# Fitting a nanobody to a tautomerase-like protein

An aspartate on a helix, with a second aspartate beside it and a lysine one turn away, marks this site on a 4-oxalocrotonate tautomerase-like domain-containing protein from Gammaproteobacteria. Every structure and outcome here is computed, and none has been checked by experiment.

Target: MPVIRITLTGEQPTPSQYRDLQQETTRLMAEVMAKRPAVTVVLVQSLPAMAWSIGGSVLDGLQRGAQVEIMVTAGTNSAQEKAAMIDATYKMLDDSLGPLPEASYVVIHEIAADAWGYGGVTQQARQGLSAAL

Starting nanobody: QVQLVESGGGSVQAGGSLRLSCAASGSNFIISTMGWYRQAPGKQRELVAAINRYLYPVYADFVKGRFTISRDNAKNTVYLQMNSLKPEDTAVYYCKARARSIEPYYGIDSYWGQGTQVTVSS

Here is the predicted structure of the unmutated complex.
Amino acid sequence: MPVIRITLTGEQPTPSQYRDLQQETTRLMAEVMAKRPAVTVVLVQSLPAMAWSIGGSVLDGLQRGAQVEIMVTAGTNSAQEKAAMIDATYKMLDDSLGPLPEASYVVIHEIAADAWGYGGVTQQARQGLSAAL
Amino acid sequence: QVQLVESGGGSVQAGGSLRLSCAASGSNFIISTMGWYRQAPGKQRELVAAINRYLYPVYADFVKGRFTISRDNAKNTVYLQMNSLKPEDTAVYYCKARARSIEPYYGIDSYWGQGTQVTVSS
């Protein structure tokens, strides 16, 4: 159900750091957002330091940048769950990649159920299938 | 609040070794990243090494394998093993920790130790 995109700058993560980010993000999505691990997708990519600015200034080469975009179906999470996810995700990123700037965003995109899906099936159609059972 | 207590500084001949320690104390805090910075007279404070809660270290280029950072999460203590010391390593070494409350929705703050002098004679 959810797709998470983690965008980083700074030194390239090791294979173990990639695995930890992917596993921790998947666990948080399950525990905080009540999303199924089996269909949780985590994408991790890096940008060159010069491609990342805060307040119009490129990040110091010693400081890592991180940003997270979380895609979920609209109406499937409360405001309280989203606030908890934003808090937990920032802290997980700071724990594993920090120190992070305060201007490190966690964005939750709530997508209409007919506007996305997996396995070639919309979330709206999957909701209809669950209701028919 | 978190308090940092540094130890292990001192004087040594070039080629010698020292081991710095920094213990973080407090209640209801999680220490995210711990590390060491140094400042020589007339220079800016610079990162030496840092280590996160997952025990992944980072090192400044000038370390070149001479120093090893490690961390004991149970004791909230970070160590810097400094080998093959050079006169250029003479500086005050500061411990830094990023810490957050166990309680949700509080921010993450940085704390500094008082510094420990390292002097390397040629």

Numbering is sequential along each chain, with no antibody scheme. Each mutant is made from, and compared with, the best design so far, called the current lead.

## 1. R98N

Q: Is the R98N mutant's predicted binding stronger or weaker?

A: Weaker. In CDR3, Arg98 forms a salt bridge with target Asp94 and rests against Pro99. The mutant finds no reliable pose, perhaps because this design depends on reach and charge that asparagine lacks.

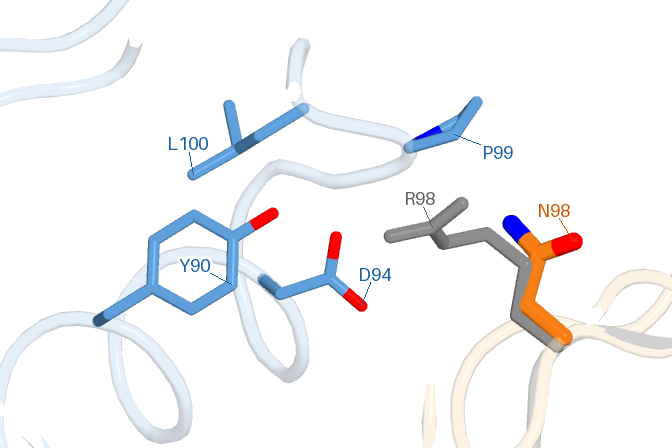
R98N (old side chain gray, new orange) laid onto the earlier pose, near target Tyr90, Asp94 and Pro99 (blue). The close-ups each come from a single predicted structure, whose polar contacts are dashed; the discussion ignores those that don't recur across predictions.

## 2. R98N and Y105V

Q: Does pairing R98N with Y105V favour binding or disfavour it?

A: Disfavours it, by prediction. CDR3's Tyr105 lies across target Ala83, Ala84 and Asp87, which valine would probably cover less well. No convincing pose emerges, but R98N alone does that too, so valine's share is unknown.

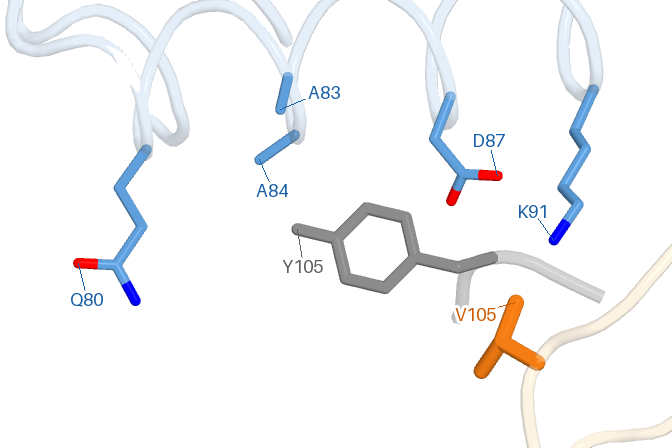
Y105V laid onto the earlier pose, near target Ala83, Ala84 and Asp87.

## 3. R100K

Q: Should I worry that R100K might wreck binding?

A: Yes, binding is predicted to worsen. CDR3's Arg100 pairs with target Asp95 while touching the like-charged Lys91. Lysine keeps the charge but leaves the pose uncertain, suggesting that arginine's length or broad tip matters. The starting design remains the current lead.

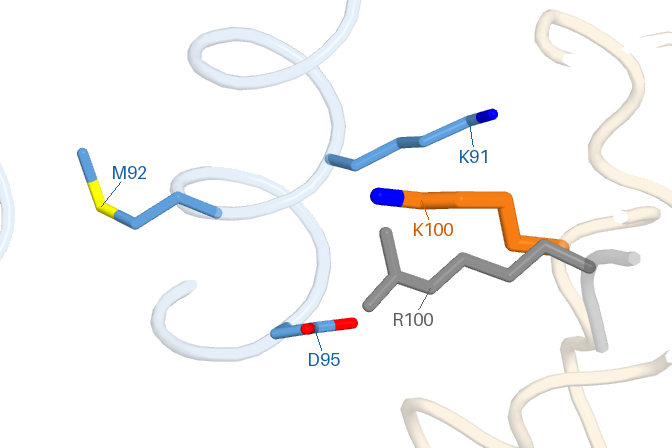
R100K laid onto the earlier pose, near target Lys91 and Asp95.

## 4. Y54K and Y56F

Q: Does binding survive Y54K and Y56F intact?

A: Yes, and it is predicted to improve. In CDR2, Tyr54 lies against target Asp20, Glu24, Asp95 and Ser96. Lys54 instead forms a salt bridge with Asp20 and a backbone-to-backbone hydrogen bond with Asp95. Phe56 gives up tyrosine's hydrogen bonds to target Ser16 and Asp20, touching only Gln17.

A positive charge plausibly suits this acidic patch, though neither replacement is tested alone. Both pass into the current lead.

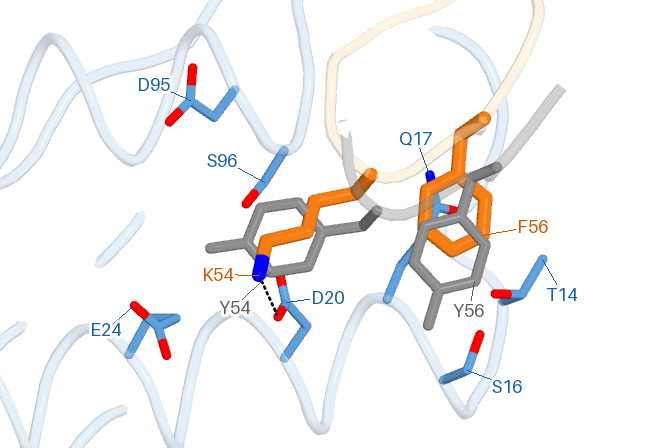
Y54K and Y56F with target Ser16, Gln17, Asp20, Glu24, Asp95 and Ser96.

## 5. N52Y and P104G

Q: True or false: the N52Y, P104G mutant binds less tightly than the current lead.

A: True, predicted binding is far weaker. CDR2's Asn52 nestles against target Asp95 and Gly98 and hydrogen-bonds to Ser96's backbone, while CDR3's Pro104 only grazes the target. No dependable pose results. Tyrosine may crowd the site, or glycine may loosen the loop.

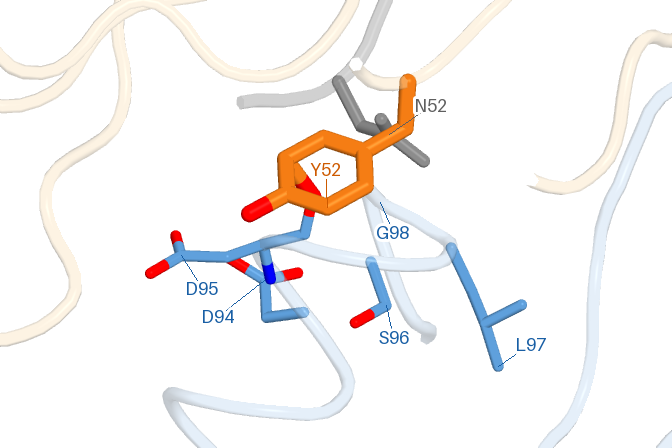
N52Y with target Asp95, Ser96 and Gly98.

## 6. R100Y

Q: Stronger or weaker: which describes binding with R100Y?

A: Much weaker, the prediction says. Tyrosine cannot reproduce Arg100's salt bridge to target Asp95, which may explain why this mutant has no settled pose.

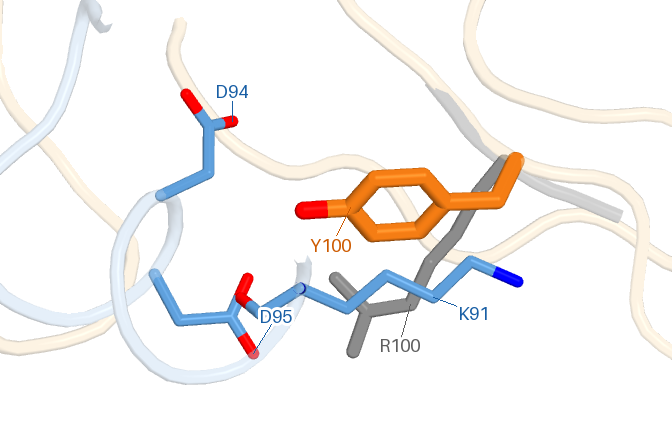
R100Y laid onto the earlier pose, near target Lys91, Asp94 and Asp95.

## 7. N52I

Q: Does N52I help binding or hinder it?

A: It is predicted to hinder it greatly, leaving no trustworthy pose. Isoleucine's branched side chain cannot hydrogen-bond to target Ser96 as Asn52 does, and may fit poorly so close to the target's backbone.

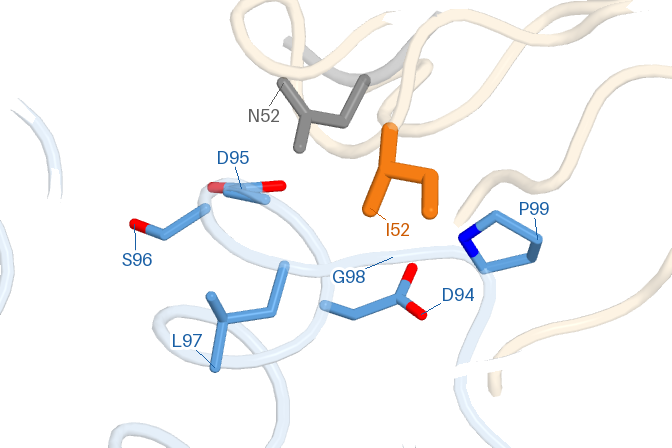
N52I laid onto the earlier pose, near target Asp95, Ser96 and Gly98.

## 8. P104L and G107V

Q: Is there reason to fear that P104L with G107V spoils binding?

A: Yes, predicted binding falls sharply, with no clear pose. Pro104 merely brushes target Asp87 and Lys91, and Gly107 makes no lasting contact, so lost contacts explain little. Proline and glycine have unusual backbone preferences, and either might be shaping CDR3.

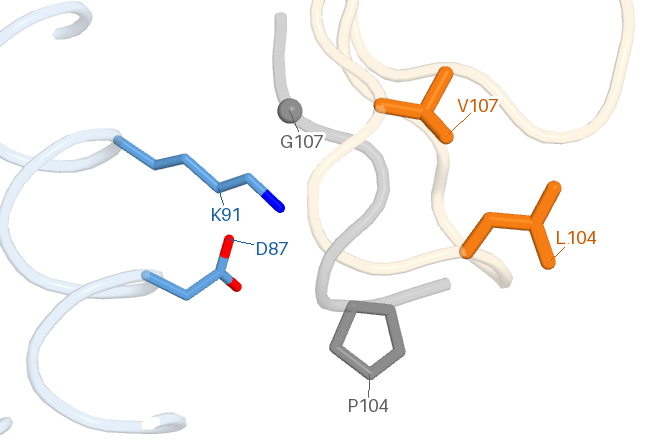
P104L and G107V laid onto the earlier pose, near target Asp87 and Lys91.

## 9. Y59E

Q: Does binding come through Y59E unharmed?

A: Yes, and the prediction improves. This CDR2 position hardly reaches target Leu62 with either side chain, so its own contacts offer no explanation. Elsewhere, binder Ser32 and Thr33 gain hydrogen bonds to target Asp95 and Asp94 respectively, and binder Val58 meets Pro99, while Tyr105 loses some packing. The benefit seems indirect. Y59E joins the current lead.

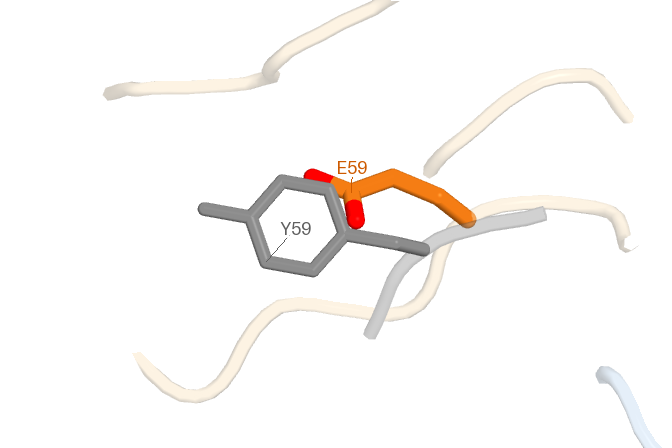
Y59E, with no target residue close enough to be drawn.

## 10. N52I

Q: True or false: with Glu59 in place, the N52I mutant binds less tightly than the current lead.

A: True, and by a wide predicted margin. Asn52 now hydrogen-bonds to the backbone of both target Ser96 and Gly98. Isoleucine offers neither bond, probably fits awkwardly, and again yields no reliable pose.

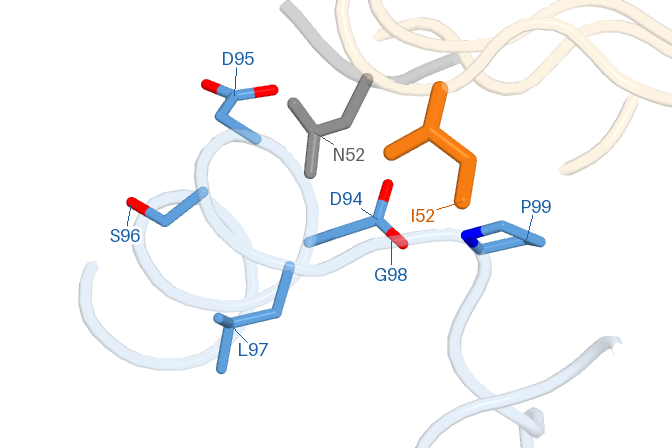
N52I with target Asp95, Ser96, Gly98 and Pro99.

## 11. T33N

Q: Does T33N make binding stronger or weaker?

A: Weaker, as modelled. CDR1's Thr33 hydrogen-bonds to target Asp94 and touches Pro99. Asparagine keeps these contacts and adds Asp94's backbone and Gly98. However, binder Asn52 loses Gly98 and binder Ser32 loses its bond to Asp95, so the larger residue may gain at its neighbours' expense.

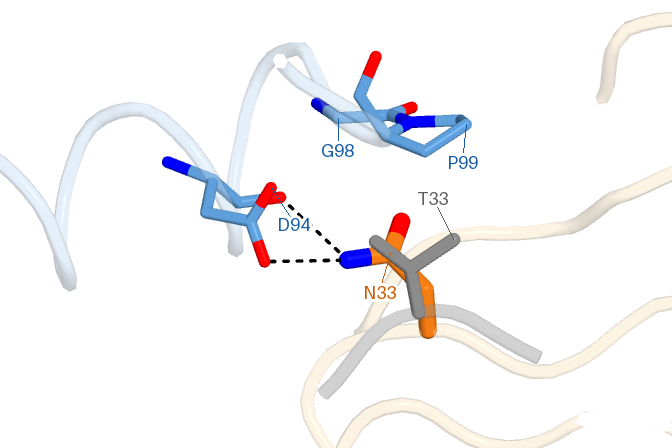
T33N with target Asp94, Gly98 and Pro99.

## 12. S32K

Q: Does S32K work for binding or against it?

A: Heavily against it, by prediction. CDR1's Ser32 hydrogen-bonds to target Asp94 and Asp95. Lysine looks a natural partner for these acids, yet no credible pose appears. It may be too long for a space that a small hydroxyl fits.

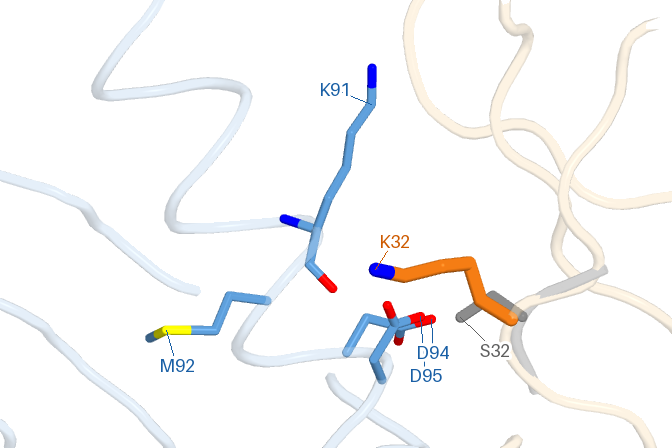
S32K laid onto the earlier pose, near target Lys91, Asp94 and Asp95.

## 13. R98N

Q: Should I worry about putting R98N into the current lead?

A: No, here it is predicted to enhance binding. Arg98's salt bridge to target Asp94 and hydrogen bond to Tyr90 give way to a hydrogen bond from Asn98 to Asp94. Binder Ser32 and Thr33 gain backbone-mediated bonds to Asp95 and Asp94, though some peripheral contacts go.

With CDR2 altered since the first trial, the shorter residue may now let CDR1 settle closer. This mutant becomes the current lead.

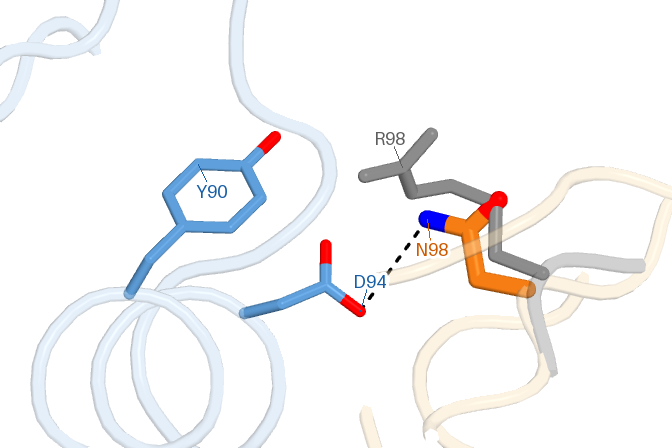
R98N with target Tyr90 and Asp94.

## 14. N52A and R100Y

Q: Does binding withstand N52A together with R100Y?

A: Yes, predicted binding is about equal. Ala52 touches target Ser96 without asparagine's hydrogen bonds. Tyr100 still lies against target Lys91 and Asp95, with a hydrogen bond replacing the salt bridge. Neither those Asn52 bonds nor that bridge is therefore indispensable, and alanine may leave room for the binder to adjust. The current lead stays.

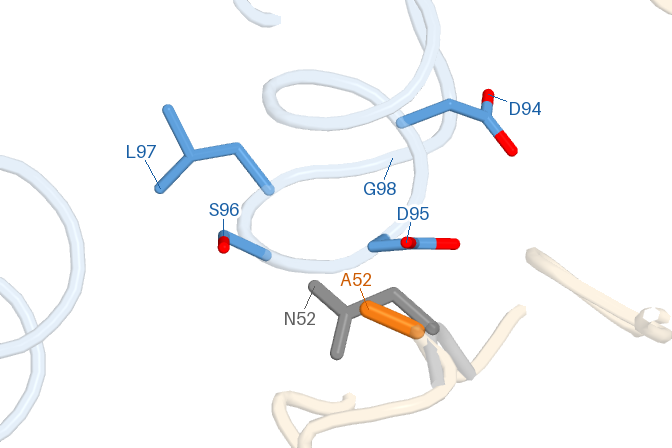
N52A with target Asp95, Ser96 and Gly98.

## 15. R100Y

Q: True or false: with R100Y alone, the mutant binds less tightly than the current lead.

A: True, predicted binding is far weaker. The binder adopts a different pose, with Tyr100 leaving target Lys91 and Asp95 for target Val32 and Ala84. Tyrosine thus seems tolerable here only alongside Ala52.

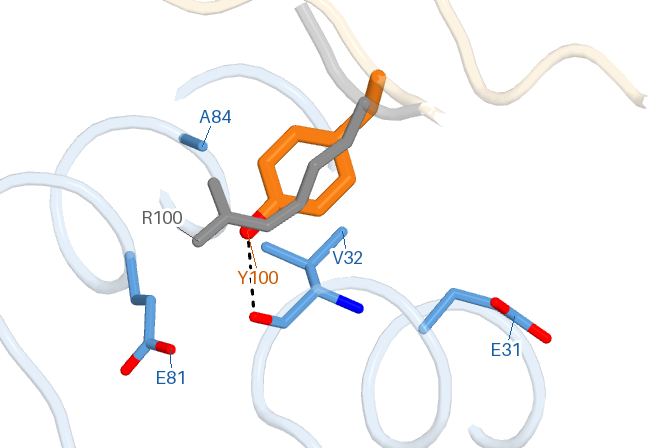
R100Y with the old binder laid onto the new pose, near target Val32 and Ala84.

## What the target wants

The best design is the mutant from trial 13, carrying Y54K, Y56F, Y59E and R98N. Its predicted binding is far better than the start's, and its modelled interface is moderately confident.

Final nanobody: QVQLVESGGGSVQAGGSLRLSCAASGSNFIISTMGWYRQAPGKQRELVAAINRKLFPVEADFVKGRFTISRDNAKNTVYLQMNSLKPEDTAVYYCKANARSIEPYYGIDSYWGQGTQVTVSS

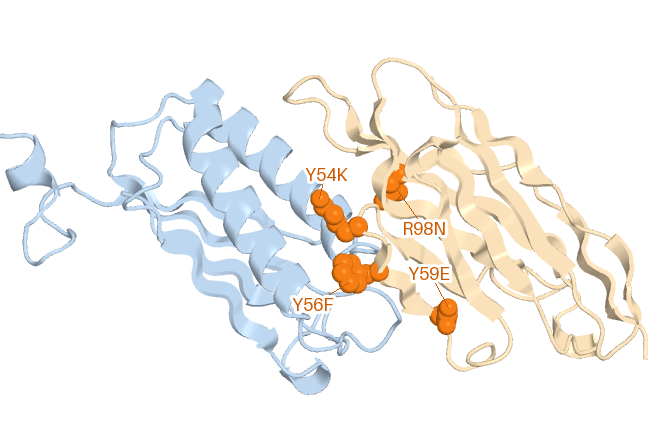
The final complex, with the target pale blue, the binder pale orange and the replaced side chains as orange spheres.

The predictions favour small polar partners around target Asp94 and Asp95: serine at binder position 32, threonine at 33 and, once CDR2 is altered, asparagine at 98. They prefer arginine at 100, reaching Asp95 beside Lys91, and compact asparagine at 52, against the target backbone at Ser96 and Gly98.

At the edges, they favour binder Lys54 facing target Asp20 together with Phe56 on Gln17, plus Glu59 for unclear reasons. Binder Tyr105 and Ile108 cover the target helix from Ala83 to Asp94.

They disfavour larger residues at binder positions 32 and 33, branched or bulky ones at 52, lysine or tyrosine alone at 100, and replacing Pro104 and Gly107 together. Charge matching alone is a poor guide, and a replacement's predicted effect can reverse when the rest of the binder changes.